Client: Which surface of the target, a LuxR family transcriptional regulator from Actinomycetes, does this minibinder cover?

Consultant: Mainly a helix near the target's N-terminus and the loops beside it. The structures are computed, and every effect on binding comes from calculation rather than experiment.

Client: The target sequence is: MSTPVLIVDDHRTFVDLMKMGIDAQDDLHCAGVAHSLREATRIAAAVPYEAAIVDLSLPDGTGAEVVAVLREAAPDARLVVLTAHPRSDVARRASAAGAHAVLPKNGRLADVLKAVRARGVAPVAPSAGETLTPREREVLSLLADGQDAQAIATLLGLSLHTVRDHVKGLLAGLGAKTQLEAVVLAARAGIVLLEPR

The 85-residue starting binder is: SELARLRREREREFRKILKQIIKDLKREKRERLAELRAAGDEEGIRAYLDNWNAMFTFVLREQDELFNHLVDDGTDQDARRAAAQ

The two are predicted to dock like this:
């Protein structure tokens, strides 16, 4: 049975593309679209849905307001927020309002689809990966490519000690205990690519 | 072959659609920036540009998935339709 999904975003062309991606899936279909808070409120009252994809930037309201409206109309729906700033206070408020997931808008369609399909998963707060230094981001990308610290040191012209300091910093910045955990968290947040498309 | 010709036709159509999508996104950007500038909304301009850049990156990054949906799936349907006749 196909899961009904709402799409809420001010950018009509982007909504058309997302709808195409959703409708291409055997297990999903777009049940409705809205380009504003007012439209989302109307559609949420009229159309059953099990999931929604929501932009935080709407002309007549905030994404947190949209999340609240959609959650009230469908208490069990998976509400997936897309935002340019997943680490922002706005994204945190959307999570607090009941968003199931908060994802980067410049991420992958596959990650959006995964979040739409994930039942019973508690919302994950946005990563603090945007606070990483440029060097820490570079080291993280090389770790995600499968390079070890010695190879990274050679590639970047740094001492092994310096690379290990960068790893320690990026682990702290992502709230990760291990390098593998950091790579997984970063991939979920769209900071790095594990399986390119 | 006939399937190769159908695929090339769908590929041309995909490129036309993608060109139009990019054109539409750029037009929407110009119109919305003009509105925000007229209102003097500097915070709104910054927020809009961040959102637009994320959308544009998504479109460029996901081209292969869009291509597969529009070209490969459509060609398979063309082949099934031809075989049914």
């Amino acid at each position: 049975m196909s899961t009904p999904v709402l799409i809420v975003d001010d950018h009509r062309t982007f909504v058309d593309l997302m709808k195409m991606g959703i409708d291409a899936q055997d297990d999903l279909h777009c049940a409705g679209v809205a380009h504003s808070l007012r439209e989302a409120t109307r559609i949420a009252a009229a159309v059953p849905y099990e999931a929604a994809i929501v932009d935080l930037s709407l002309p007549d309201g905030t994404g947190a307001e949209v999340v609240a409206v959609l959650r009230e109309a469908a208490p069990d729906a998976r509400l997936v927020v897309l935002t340019a700033h997943p680490r922002s206070d706005v994204a945190r408020r959307a999570s607090a309002a009941g968003a199931h997931a908060v994802l980067p808008k410049n991420g992958r369609l596959a990650d959006v689809l995964k979040a739409v399909r994930a039942r019973g998963v508690a919302p994950v707060a946005p990563s603090a990966g945007e606070t990483l230094t440029p060097r820490e981001r570079e080291v993280l990308s090389l770790l995600a490519d499968g390079q070890d610290a010695q190879a990274i040191a050679t590639l970047l012209g740094l001492s092994l000690h310096t690379v290990r300091d960068h790893v320690k910093g990026l682990l702290a910045g992502l709230g990760a205990k291990t390098q593998l955990e950091a790579v997984v968290l970063a991939a979920r947040a769209g900071i790095v690519l594990l399986e390119p498309r | 072959s006939e399937l190769a010709r159908l695929r090339r036709e769908r590929e041309r159509e995909f490129r036309k659609i993608l060109k139009q999508i990019i054109k539409d996104l750029k037009r929407e950007k110009r119109e919305r920036l003009a509105e925000l500038r007229a209102a003097g909304d500097e915070e709104g301009i910054r927020a809009y540009l961040d959102n637009w850049n994320a959308m544009f990156t998504f479109v460029l990054r996901e081209q292969d998935e869009l291509f597969n949906h529009l070209v490969d799936d459509g060609t398979d349907q063309d082949a099934r339709r031809a075989a049914a006749q």

Does the binder substitution Asn51Asp help, hurt or do nothing?

Consultant: It is predicted to help greatly, and this mutant becomes the current lead. The starting binder has no reliable placement, whereas Asp51, on binder helix 2, hydrogen-bonds to target His11 and forms a salt bridge with target Lys105. That pairing probably outweighs repulsion from nearby target Asp55.

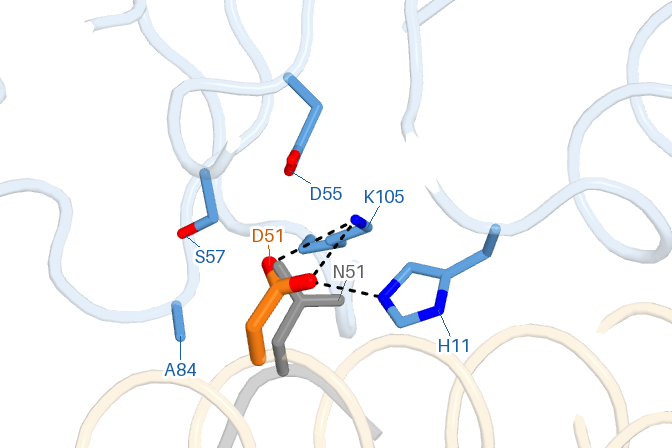
Asn51Asp, with the old side chain gray, the new one orange, and target His11, Asp55, Ser57 and Lys105 blue. The close-ups each come from a single predicted structure, whose polar contacts are dashed; the text goes by what most predictions agree on, which may be fewer bonds.

Client: What is your verdict on Asp24Tyr, Ala54Glu and Leu70Pro together?

Consultant: Very unfavourable; predicted binding drops sharply, so the lead stays. Binder Asp24 only grazes target Thr13, but Ala54 fits against target Ala84, Lys105 and Asn106, and Leu70 against target Met20. The mutant has no dependable pose. Glutamate may crowd a tight site and proline may disrupt helix 2, though neither is tested alone.

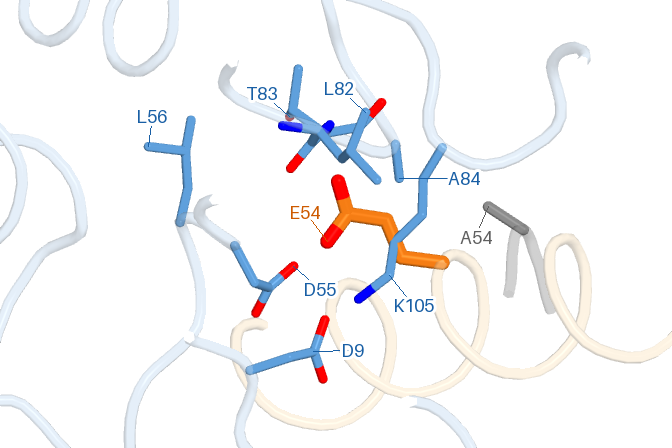
Ala54Glu laid onto the earlier pose, near target Asp55, Ala84 and Lys105.

Client: Evaluate the effect of Glu28Gln on affinity.

Consultant: Predicted affinity decreases steeply. Glu28, on binder helix 1, hydrogen-bonds to the side chain and backbone of target Thr13; with glutamine, no convincing complex emerges. The two are similar in size, which suggests that the charged carboxylate matters.

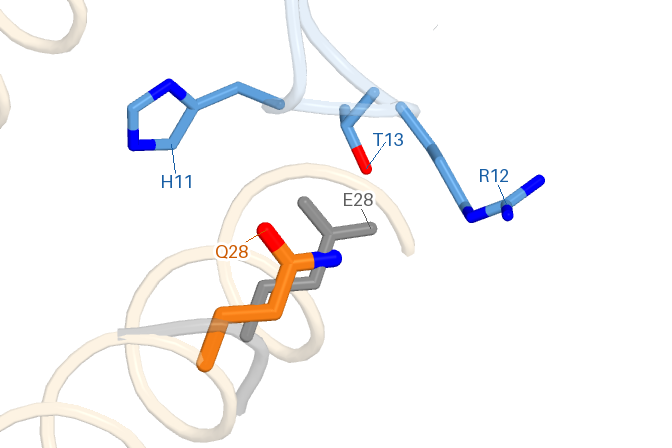
Glu28Gln with target His11, Arg12 and Thr13.

Client: Does combining Arg32Lys, Arg61Lys and Glu62Lys weaken binding?

Consultant: Yes, severely in the model. In the lead, Arg32 pairs with target Asp10, Arg61 hydrogen-bonds to the backbone of target Asn106, and Glu62 pairs with target Arg108. The mutant cannot be placed reliably. Lys62 could repel that target arginine, but the three effects cannot be separated.

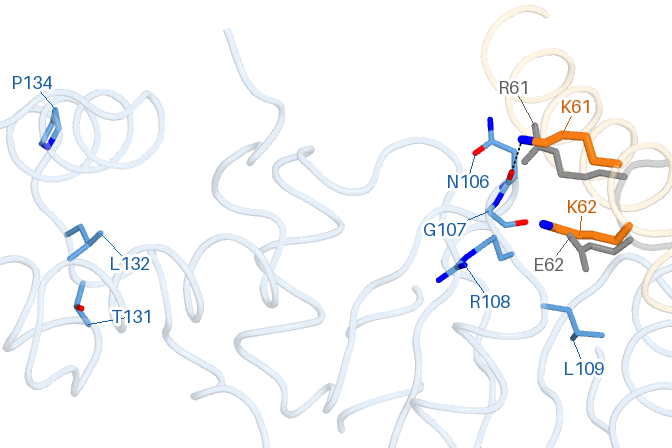
Glu62Lys and Arg61Lys with target Asn106, Gly107, Arg108 and Leu109.

Client: How would you rate Glu62Asn?

Consultant: It helps predicted binding and joins the lead. Binder position 62 gives up its salt bridge to target Arg108, keeps its hydrogen bond to the backbone of target Leu109, and adds one to that of target Gly107. A short amide, able to both donate and accept, seems to suit this loop. Elsewhere, binder Glu11 gains contacts with target Leu158 and Ser159.

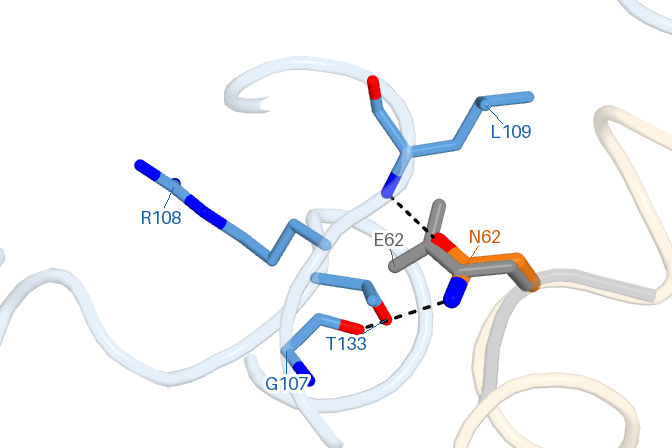
Glu62Asn near target Gly107, Arg108 and Leu109, with the old binder laid onto the new pose.

Client: What verdict would you give Glu28Ser, Asp50Leu and Arg61Lys together?

Consultant: Unfavourable; modelled binding goes down. Ser28 lets go of target Thr13, Leu50 loses the hydrogen bond to target His85, and Lys61 lacks the arginine's salt bridge to target Glu136. The binder also shifts, and any of these changes could contribute.

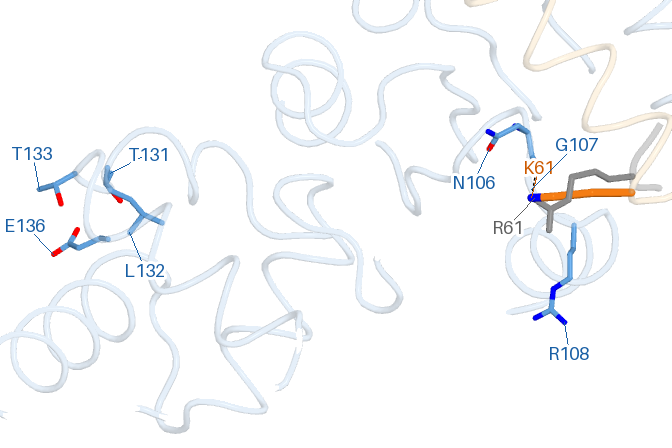
Arg61Lys with target Asn106, Gly107, Thr131 and Glu136.

Client: How does Glu65Thr affect affinity?

Consultant: Expected affinity decreases, so the lead is unchanged. Either side chain, on helix 2, merely brushes target Leu109, so local contacts explain little. Farther off, binder Glu11 loses target Leu158 and Ser159, while binder Leu66 gains target Leu17.

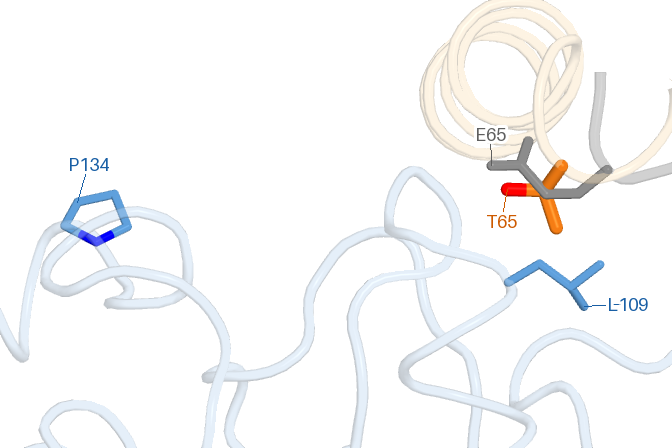
Glu65Thr with target Leu109 and Pro134.

Client: Does Phe14Met weaken binding?

Consultant: No, it is predicted to strengthen it, and it is carried forward. Neither residue at this helix 1 position holds a lasting contact with the target. Binder Arg15 now rests against target Thr162, but the contacts offer no clear explanation.

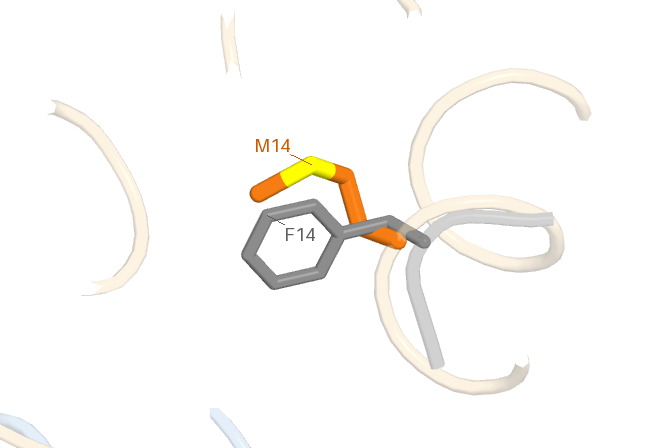
Binder Phe14Met, with no target residue close enough to draw.

Client: Is Asp73Tyr helpful, harmful or neutral?

Consultant: About neutral in the predictions, so it is not adopted. Asp73, late in helix 2, has no stable partner, while the larger tyrosine reaches target Ala24. Binder Glu11 loses contacts, possibly offsetting that gain.

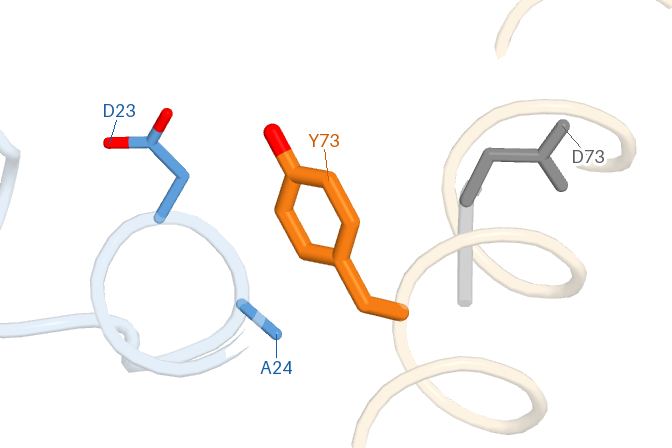
Asp73Tyr near target Asp23 and Ala24, with the old binder laid onto the new pose.

Client: Your verdict on Ile21Ala?

Consultant: Neutral; computed binding is roughly flat, and the lead keeps isoleucine. Ile21, on helix 1, leans on target Leu17, which alanine hardly reaches. That packing appears dispensable here.

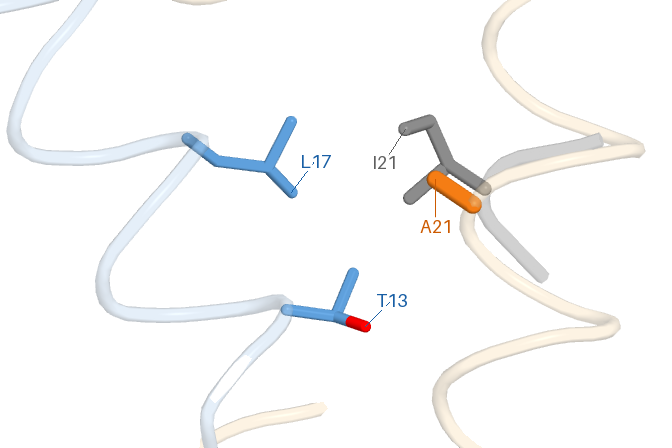
Ile21Ala with target Thr13 and Leu17.

Client: Evaluate Glu11Leu, Arg15Gln and Asp51Glu as one mutant.

Consultant: Predicted affinity decreases. Leu11 cannot make the glutamate's hydrogen bonds to target Ser159 and Thr162, and Gln15 loses a salt bridge to target Asp165. Glu51 still pairs with target Lys105, but its hydrogen bond to target His11 is gone, as is the packing of binder Tyr48 and Trp52 there. No single substitution can be blamed.

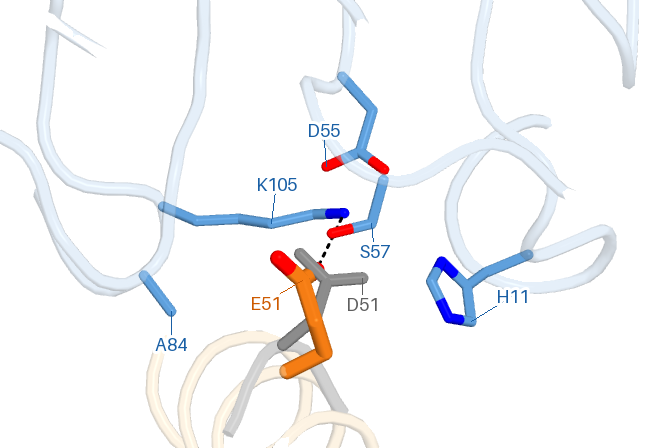
Asp51Glu with target His11, Asp55 and Lys105.

Client: Do Glu65Thr, Leu70Val and Asp73Tyr together weaken binding?

Consultant: No, modelled binding strengthens, and this mutant becomes the current lead. Thr65 remains peripheral, Val70 keeps the leucine's contact with target Met20, and Tyr73 adds target Ala24. Binder Ile17, Leu66 and His69 also engage target Met20, Leu17 and Gln25, respectively, suggesting a closer fit along the target helix. Alone, Glu65Thr hurts an earlier lead and Asp73Tyr is neutral, so the gain could come from valine or from the combination.

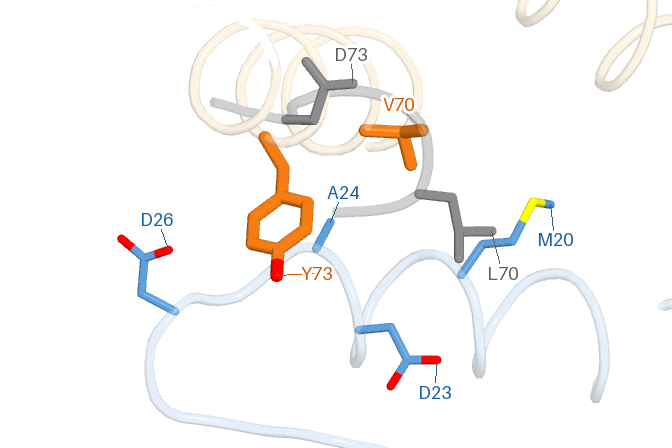
Leu70Val and Asp73Tyr near target Met20 and Ala24, with the old binder laid onto the new pose.

Client: Does Phe58Ser help, hurt or make no difference?

Consultant: It hurts predicted binding badly. Phe58, on helix 2, nestles among target Phe14, Met18, Lys105, Gly107 and Leu109. Serine touches only target Asn106, and the binder moves. A small polar side chain probably leaves this largely hydrophobic pocket unfilled.

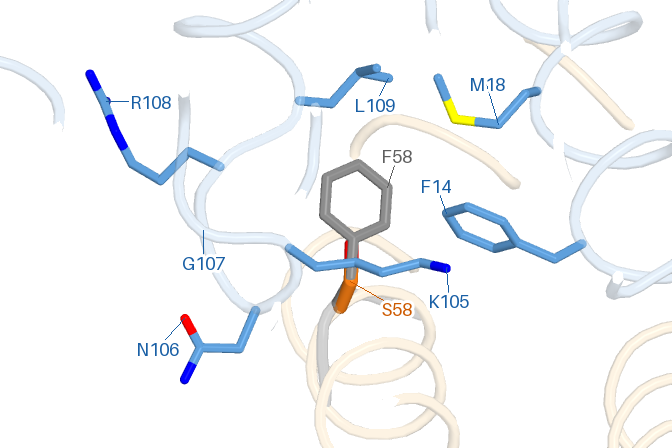
Phe58Ser with target Phe14, Met18, Lys105, Asn106 and Leu109.

Client: What is the verdict on Glu28Gly?

Consultant: Unfavourable; expected binding goes down. Glycine loses the hydrogen bond to target Thr13, and binder Asp24 loses its contact there too. Glycine may also loosen helix 1.

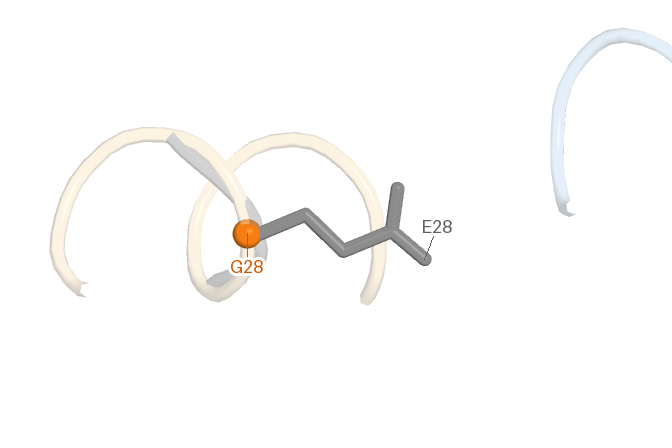
Glu28Gly, with the old binder laid onto the new pose and no target residue close enough to draw.

Client: What does Asn62Trp do to affinity?

Consultant: Computed affinity decreases sharply. Tryptophan lies against target Leu17 and Leu109 but loses the hydrogen bonds to the target loop's backbone. The pose changes, and binder Val70 and Tyr73 leave their partners. Bulk apparently cannot replace a polar fit here.

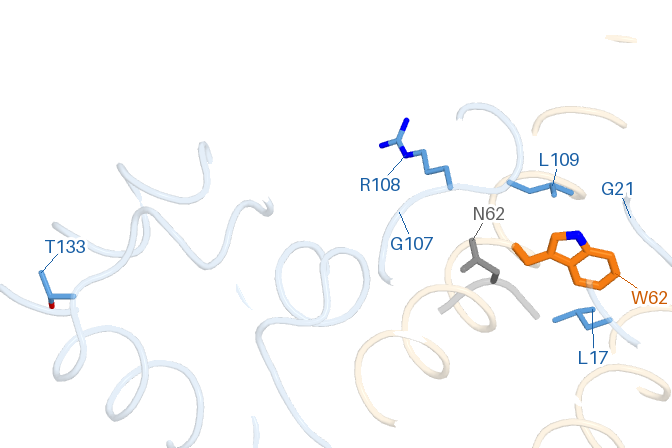
Asn62Trp with target Leu17, Gly107, Arg108 and Leu109.

Client: Which design ranks best overall?

Consultant: The one carrying Phe14Met, Asn51Asp, Glu62Asn, Glu65Thr, Leu70Val and Asp73Tyr. It has a confidently modelled interface and is predicted to bind far better than the start.

Its sequence is: SELARLRREREREMRKILKQIIKDLKREKRERLAELRAAGDEEGIRAYLDDWNAMFTFVLRNQDTLFNHVVDYGTDQDARRAAAQ

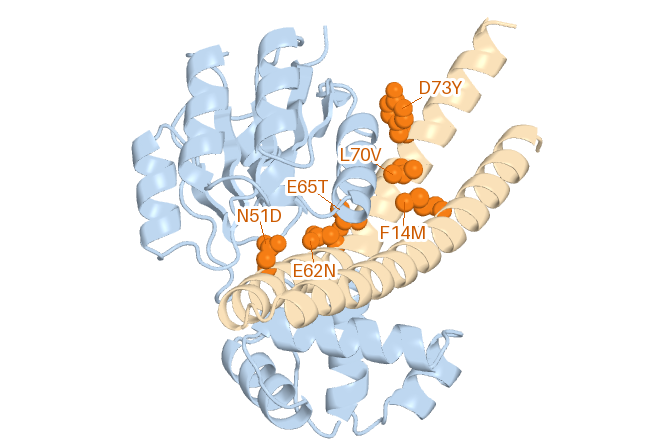
The final complex, with the target pale blue, the binder pale orange and side chains that differ from the start as orange spheres.

Client: So what does this target want from a binder?

Consultant: The predictions favour an interface carried mainly by binder helix 2: a short acidic side chain at 51 for target His11 and Lys105, a large hydrophobic one at 58 for the pocket by target Phe14, and a small amide at 62 for the backbone of target Gly107 and Leu109. On helix 1, they favour glutamate at 28 for target Thr13. Binder positions 21 and 73 are more forgiving.

They argue against serine at 58, tryptophan at 62, and glutamine or glycine at 28. Lysine at 62, glutamate at 54 and proline at 70 also look risky, though that evidence comes only from combined substitutions.